# Fitting a minibinder to a DNA ligase D phosphoesterase domain

A surface that mixes exposed hydrophobic side chains with charged and polar ones poses a chemical problem: a binder has to cover the first kind without stripping the others of water and leaving them unpaired. Our site, built from strands and loops, belongs to a DNA ligase D 3'-phosphoesterase domain-containing protein from Actinomycetota. All structures and outcomes here are model predictions, and experiments might show otherwise.

Target sequence: MPRYVIQLHQARSLHYDFRLEVDGVLRSWAVPKGPSEDPAEKRLAVQVPDHSLAHGDYEGPNVEIWDRGTYASLTDGSFAAALDNGHASFTLDGERLQGDWTLHRTSDGEKPQWLLIKKRA

Starting minibinder, 75 residues: SSYLYDEIRRIIEEEFEEMPNIKDRKEAARRMSRLFDRLMRLAEANGGDDEFTVLAIYADRMEAFWAKYFDDEDQ

The two are predicted to dock like this:
């Protein structure tokens, strides 16, 4: 099962990094307000550069692992292609988060903006 | 500082005042992309330590705007 990790950065400004293992790298988004389990709360996720798989285990003075687990694609065909097309659904099975989620790209650019959305059970 | 955050809030409110009147989703997305770039440049000009606080302020309005367009993801 491919892995996901959410790392919490606790410096002067606080944010979450949401990472999904896809084709040997961690596809990564900065989520300033963190994920929400309320389906009505769509959360900004700003796409950032891919990270190595080893980075998903990193902890440091200002970085802790907030959640980790595995995910399963809910998309037909390639999950990588779904992400490239700006719409991917998946099930999380983590220490904190479970259930079905969607990443939906809303704008392109050097740092594409997405919404991270919890789907109703 | 609070001076930066007050200015950031003012810029965001001005941009989002007209956003509900924009019917073309691609035009709304382009405006938000340009606003995002402007906000990041302002945060960098102030030393860069506040980048994610600025993003969280922006996020409140960006998320509220898009919420109605993705309600069927809740279902």
């Amino acid at each position: 099962m491919p892995r996901y990790v959410i790392q919490l950065h606790q410096a002067r400004s606080l944010h979450y990094d949401f990472r999904l293992e896809v084709d040997g790298v961690l596809r990564s988004w900065a989520v300033p307000k963190g994920p929400s389990e309320d389906p009505a709360e769509k959360r900004l996720a700003v796409q950032v550069p891919d990270h190595s798989l080893a980075h998903g285990d990193y902890e440091g003075p200002n970085v802790e692992i907030w959640d980790r687990g595995t995910y399963a694609s809910l998309t037909d065909g390639s999950f990588a292609a779904a992400l490239d097309n700006g719409h991917a659904s998946f099930t999380l099975d983590g220490e904190r988060l479970q259930g079905d989620w969607t990443l939906h790209r809303t704008s392109d650019g050097e740092k594409p903006q997405w919404l991270l959305i919890k789907k109703r059970a | 500082s609070s001076y930066l955050y007050d200015e950031i809030r003012r810029i965001i409110e001005e941009e989002f005042e007209e956003m509900p009147n924009i019917k073309d989703r691609k035009e709304a997305a382009r405006r938000m992309s340009r606003l995002f770039d402007r906000l990041m440049r302002l945060a960098e000009a102030n030393g860069g330590d506040d980048e994610f606080t600025v993003l969280a302020i922006y996020a409140d309005r960006m998320e509220a705007f898009w919420a109605k367009y993705f309600d069927d993801e809740d279902q």

The binder's third helix supplies most contacts, lying across target Pro32, Leu44 and Leu115. Its second helix reaches target Gln113, and its acidic tail meets target Lys42. Each candidate is made from the best design so far, and mutations are always in the binder.

## The third helix and its flanks

We begin with phenylalanine in place of Leu55, arginine in place of Glu73 and serine in place of Gln75. Predicted affinity stands far below that of the starting design. The ring keeps leucine's contact with target Pro32 and adds target Ala30 and Val46. In the tail, however, position 73 leaves target His104 and Ile117, and position 75 no longer grazes target Arg120. This candidate alone cannot separate the effects, and all three mutations are dropped.

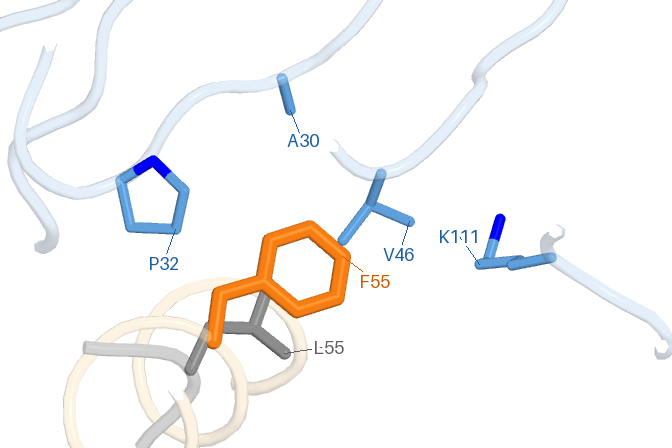
Phenylalanine (new, orange) in place of Leu55 (old, gray), with target Ala30, Pro32, Val46 and Lys111 in blue. Dashes in these pictures mark polar contacts in a single prediction; the text follows the consensus of the predictions, so the two can differ.

The next candidate has serine in place of Phe52, aspartate in place of Tyr58 and glutamine in place of Glu63. The modelled complex is much less tight, so the starting design stays. Position 52 loses target His15, and position 58 loses target Leu44 and Gln113. Gln63 keeps the hydrogen bond to the target's Leu44 backbone but, being neutral, gives up the salt bridge to target Lys33. The binder also shifts, plausibly because two aromatic supports disappear together.

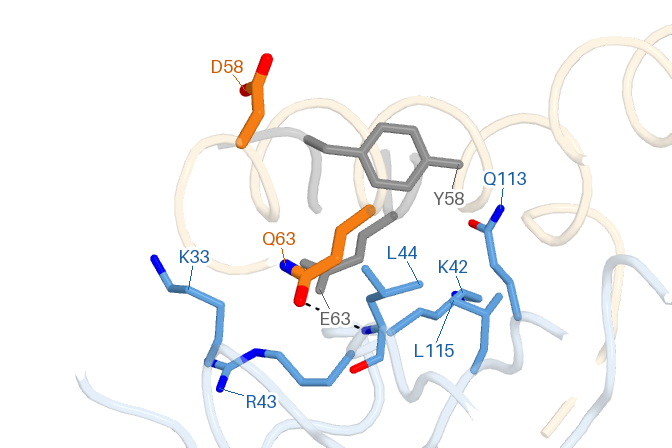
Glutamine in place of Glu63 and aspartate in place of Tyr58, with target Lys33, Leu44 and Gln113.

With leucine in place of Phe36, tyrosine in place of Glu63 and isoleucine in place of Phe70, the binder is expected to be far inferior, and is set aside. It cannot be placed reliably on the target, so its new contacts are unknown. Beforehand, Phe36 covers target Val46, Lys111 and Gln113, while Phe70 covers target His104, Thr106, Leu115 and Ile117. Shrinking both while removing the charge at 63 may disturb too much at once.

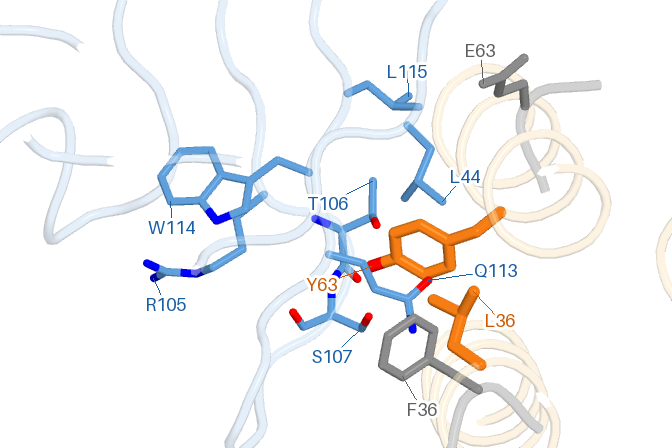
Tyrosine in place of Glu63 and leucine in place of Phe36, laid onto the earlier pose, with target Leu44, Thr106, Gln113 and Leu115.

## The tail and the patch around target Leu115

Glutamate in place of Asp74 leaves predicted binding about equally potent, and is not kept. The longer acid preserves the salt bridge to target Lys42, the packing against target Pro39 and the backbone hydrogen bond with target Arg120. The tail seems able to accommodate an extra methylene without profiting from it.

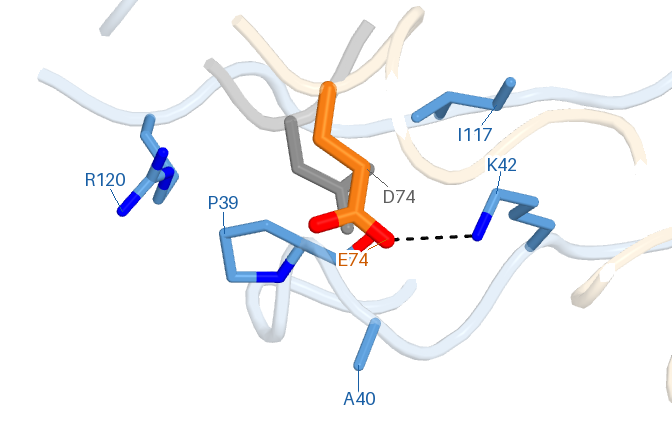
Glutamate in place of Asp74, with target Pro39, Lys42 and Arg120.

After histidine is put in place of Trp66, computed affinity falls far below that of the starting design. Tryptophan rests on target Thr106 and Leu115. Histidine still reaches that leucine, touches target Leu44 and hydrogen bonds to target Thr106 and Gln113, but the binder's Met62 loses its packing. New hydrogen bonds, which must compete with water, apparently cannot replace broad nonpolar cover. Tryptophan stays.

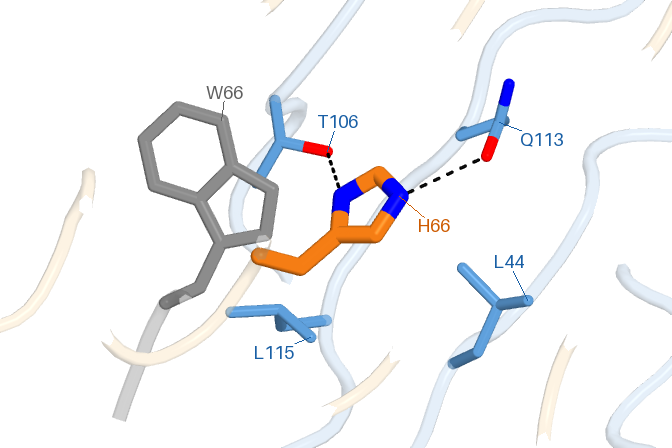
Histidine in place of Trp66, with target Leu44, Thr106, Gln113 and Leu115.

The complex with glutamine in place of Met62 is predicted to be less tight. Methionine spans target Leu44, Thr106 and Leu115, whereas glutamine holds only the first. The two are similar in length, which suggests that a polar amide suits this leucine patch poorly. We keep methionine.

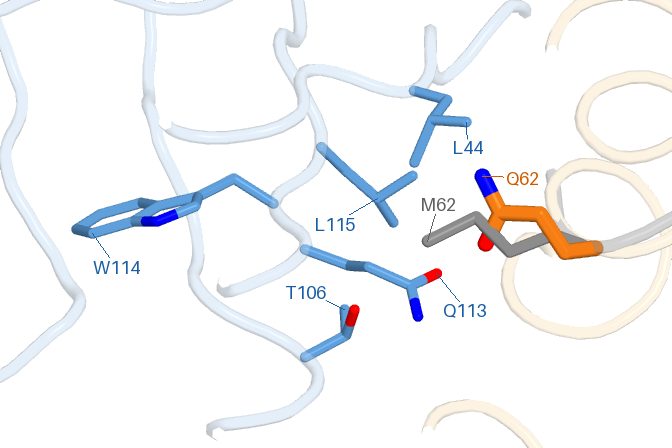
Glutamine in place of Met62, with target Leu44, Thr106 and Leu115.

With isoleucine in place of Glu73, the binder is predicted to be superior, and becomes the best design so far. Glutamate lies against target His104 and Ile117 without a salt bridge; isoleucine lies against target His104 and Lys42. A nonpolar side chain probably costs less to remove from water here than an unpaired charge. The tail also readjusts: Asp71 gains a backbone hydrogen bond to target Lys42, while Phe70 leaves target His104.

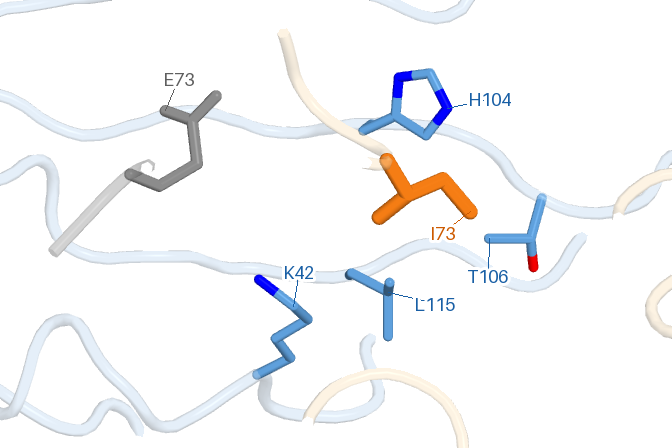
Isoleucine in place of Glu73, with the old binder laid onto the new pose beside target Lys42 and His104.

## The helical face, from target Pro32 to Gln113

Methionine in place of Phe52, methionine in place of Glu63 and leucine in place of Ala67 make predicted binding far less potent, and are discarded. No dependable arrangement of the complex emerges, so we can reason only from the old contacts. Phe52 meets target His15, Ala67 just brushes target Ala40 and Lys42, and Glu63 pairs with target Lys33. Methionine cannot supply that salt bridge, which is one possible cause.

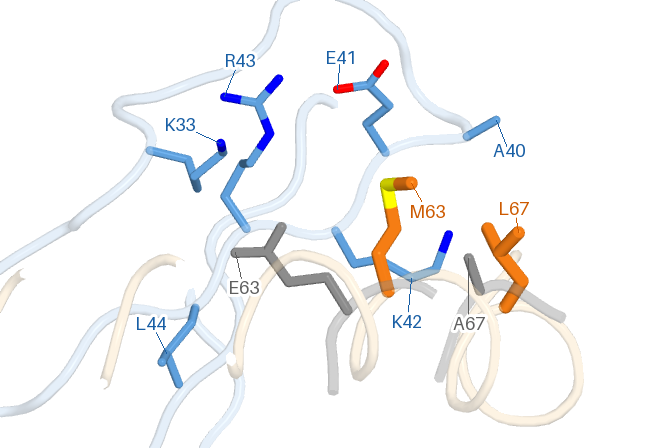
Methionine in place of Glu63 and leucine in place of Ala67, with target Lys33, Ala40, Lys42 and Leu44.

Now take glycine in place of Ala29, leucine in place of Phe36 and alanine in place of Leu55. Modelled affinity stands below that of the best design so far, and none is retained. Leu36 keeps target Gln113 but no longer reaches target Val46 or Lys111. Ala55 still touches target Pro32, and position 29 remains marginal. Thinner packing could be responsible, as could glycine's tendency to loosen a helix.

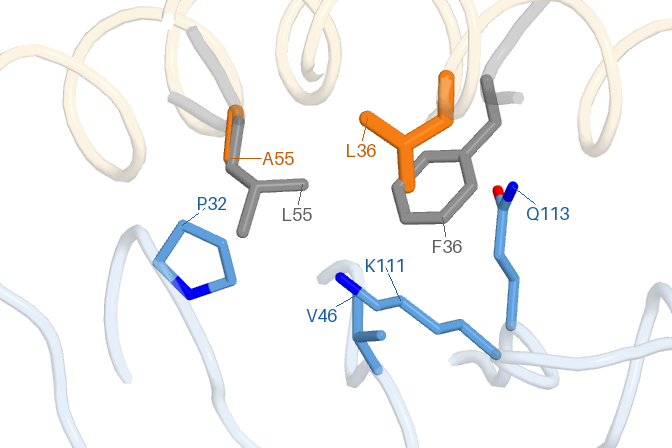
Leucine in place of Phe36 and alanine in place of Leu55, with target Pro32, Val46, Lys111 and Gln113.

A candidate with arginine in place of Met62, glutamine in place of Phe70 and threonine in place of Ile73 is computed to bind less tightly, and is dropped. Arg62 trades packing on target Leu115 for hydrogen bonds to target Thr106 and Gln113. Neither new tail residue holds a lasting contact, and Glu63 loses its bond to the target backbone. Polar groups again seem a poor exchange for nonpolar packing, though no single mutation can be blamed.

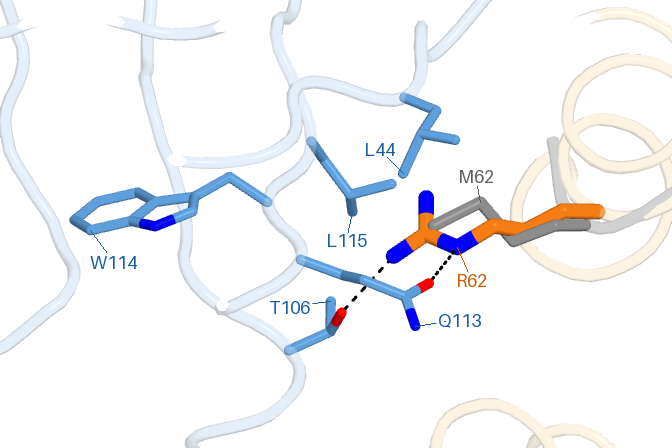
Arginine in place of Met62, with target Leu44, Thr106, Gln113 and Leu115.

With phenylalanine in place of Leu55 as the only mutation, the binder is expected to be roughly equivalent, so leucine stays. The ring extends from target Pro32 to Val46 and Lys111, but the binder's Glu51 loses its salt bridge to that lysine, perhaps cancelling the gain. This points toward the tail mutations as the first candidate's problem, although the backgrounds differ.

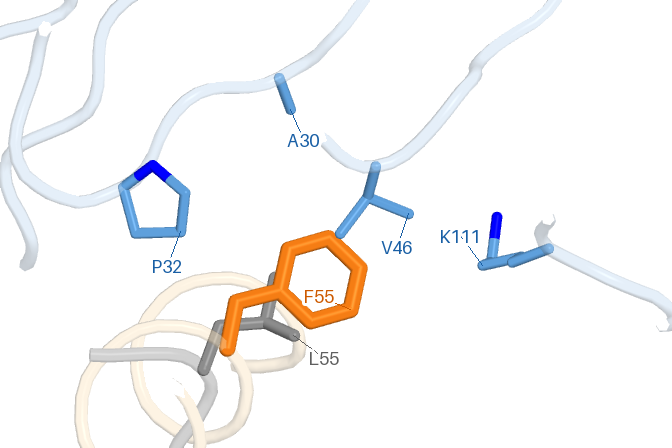
Phenylalanine in place of Leu55, with target Pro32, Val46 and Lys111.

Phenylalanine in place of Tyr58 renders the binder far less potent in predicted binding. Only a hydroxyl is removed, yet the hydrogen bond to target Gln113 and the packing on target Leu44 both go. Farther away, Met62 leaves target Leu115 and Asp71 loses its bonds to target Lys42. The hydroxyl may therefore help seat the whole helix, and tyrosine is retained.

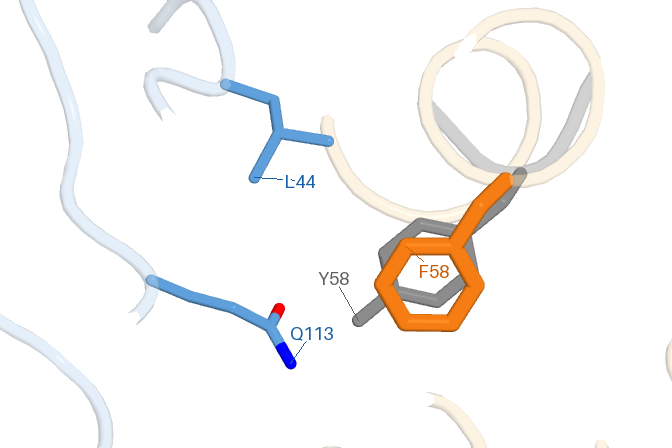
Phenylalanine in place of Tyr58, with target Leu44 and Gln113.

## The target's charged loops

Consider aspartate in place of Ser33, lysine in place of Glu51 and glutamine in place of Glu63. Predicted affinity is lower than that of the best design so far, which is unchanged. Asp33 hydrogen bonds to target Ser107 and Gln113, which serine scarcely reaches. However, position 51 loses its salt bridge to target Lys111, and position 63 its bridge to target Lys33. The lost charge pairs plausibly outweigh the new bonds.

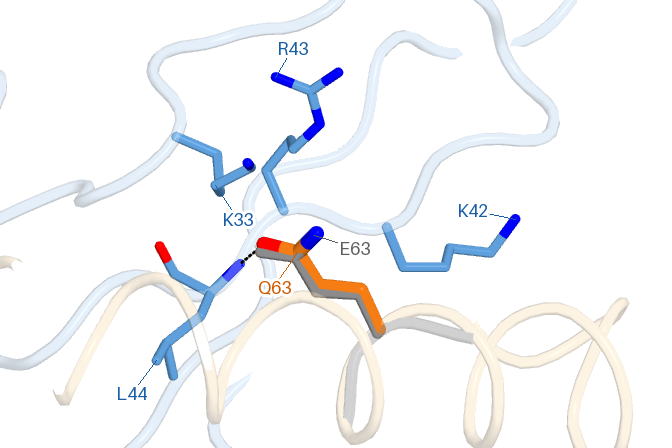
Glutamine in place of Glu63, with target Lys33, Lys42, Arg43 and Leu44.

The modelled complex with arginine in place of Leu55 is much less tight. Leucine's packing against target Pro32 disappears, and the new positive charge sits near target Lys111. Since phenylalanine is tolerated here, repulsion and lost nonpolar contact are likelier causes than size. Leucine remains.

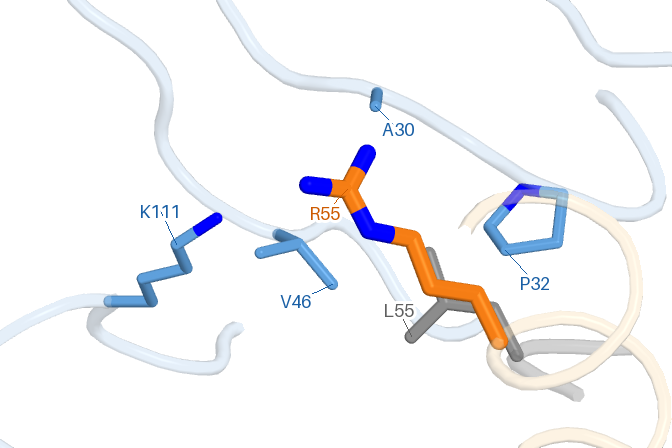
Arginine in place of Leu55, with target Pro32, Val46 and Lys111.

With arginine in place of Glu13, lysine in place of Ser33 and proline in place of Asp71, the binder is predicted to be superior, and all three are carried forward. The binder's Lys33 now rests against target Ser107. Pro71 gives up the salt bridge to target Lys42 but keeps the backbone hydrogen bond, and its ring may stiffen the tail. Position 13, in the first helix, has no stable target contact before or after. The contacts do not reveal which mutation brings the gain.

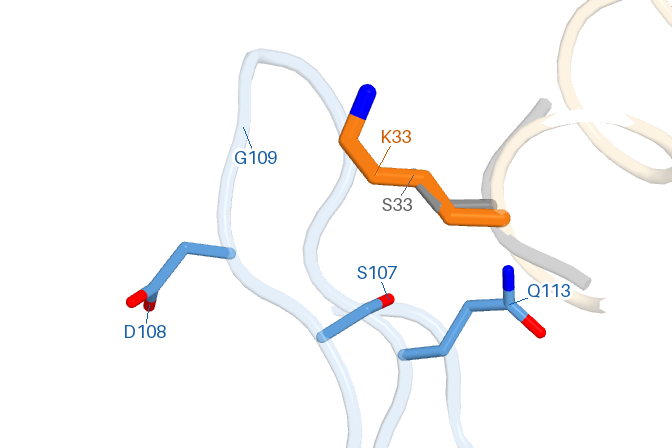
Lysine in place of Ser33, with target Ser107, Asp108, Gly109 and Gln113.

On this new background, phenylalanine in place of Leu55 leaves computed binding about as potent as before, and is not adopted. The ring adds target Ala30 and Val46 to the existing contact with target Pro32. These extra contacts bring no evident benefit, suggesting that leucine already covers enough of the patch.

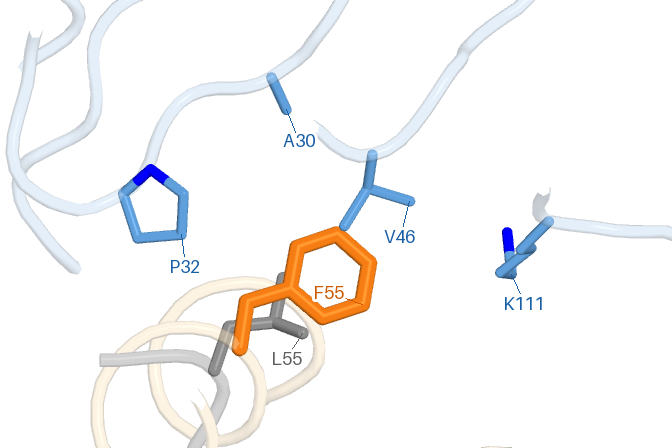
Phenylalanine in place of Leu55, with target Ala30, Pro32 and Val46.

## The interface as a whole

The best design overall carries Arg13, Lys33, Pro71 and Ile73. It is predicted to bind better than the starting design, and its interface is modelled with confidence.

Final sequence: SSYLYDEIRRIIREEFEEMPNIKDRKEAARRMKRLFDRLMRLAEANGGDDEFTVLAIYADRMEAFWAKYFPDIDQ

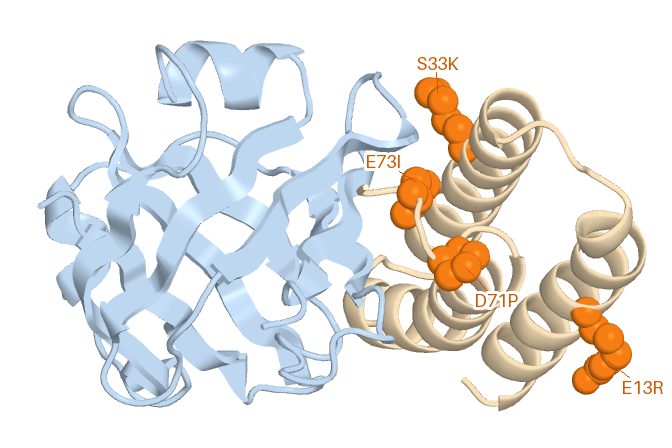
The final complex, with the target pale blue, the binder pale orange and side chains that differ from the start as orange spheres.

The predictions favor a nonpolar core on the third helix, with Met62 and Trp66 covering the patch formed by target Leu44 and Leu115, and Tyr58 offering both a ring and a hydroxyl to target Gln113. Single mutations support each of these choices. They also favor a hydrophobic residue at 55 against target Pro32, with leucine and phenylalanine about equal, and isoleucine over glutamate at 73 beside target His104.

Around that core, the predictions appear to favor aromatic residues at binder positions 36 and 52, and acids at 51 and 63 facing target Lys111 and Lys33, though this evidence comes only from combined mutations. Either acid serves at 74. They argue against placing a positive charge at 55, removing the Tyr58 hydroxyl, or trading hydrophobic cover of the target's leucines for polar side chains, even ones that make new hydrogen bonds.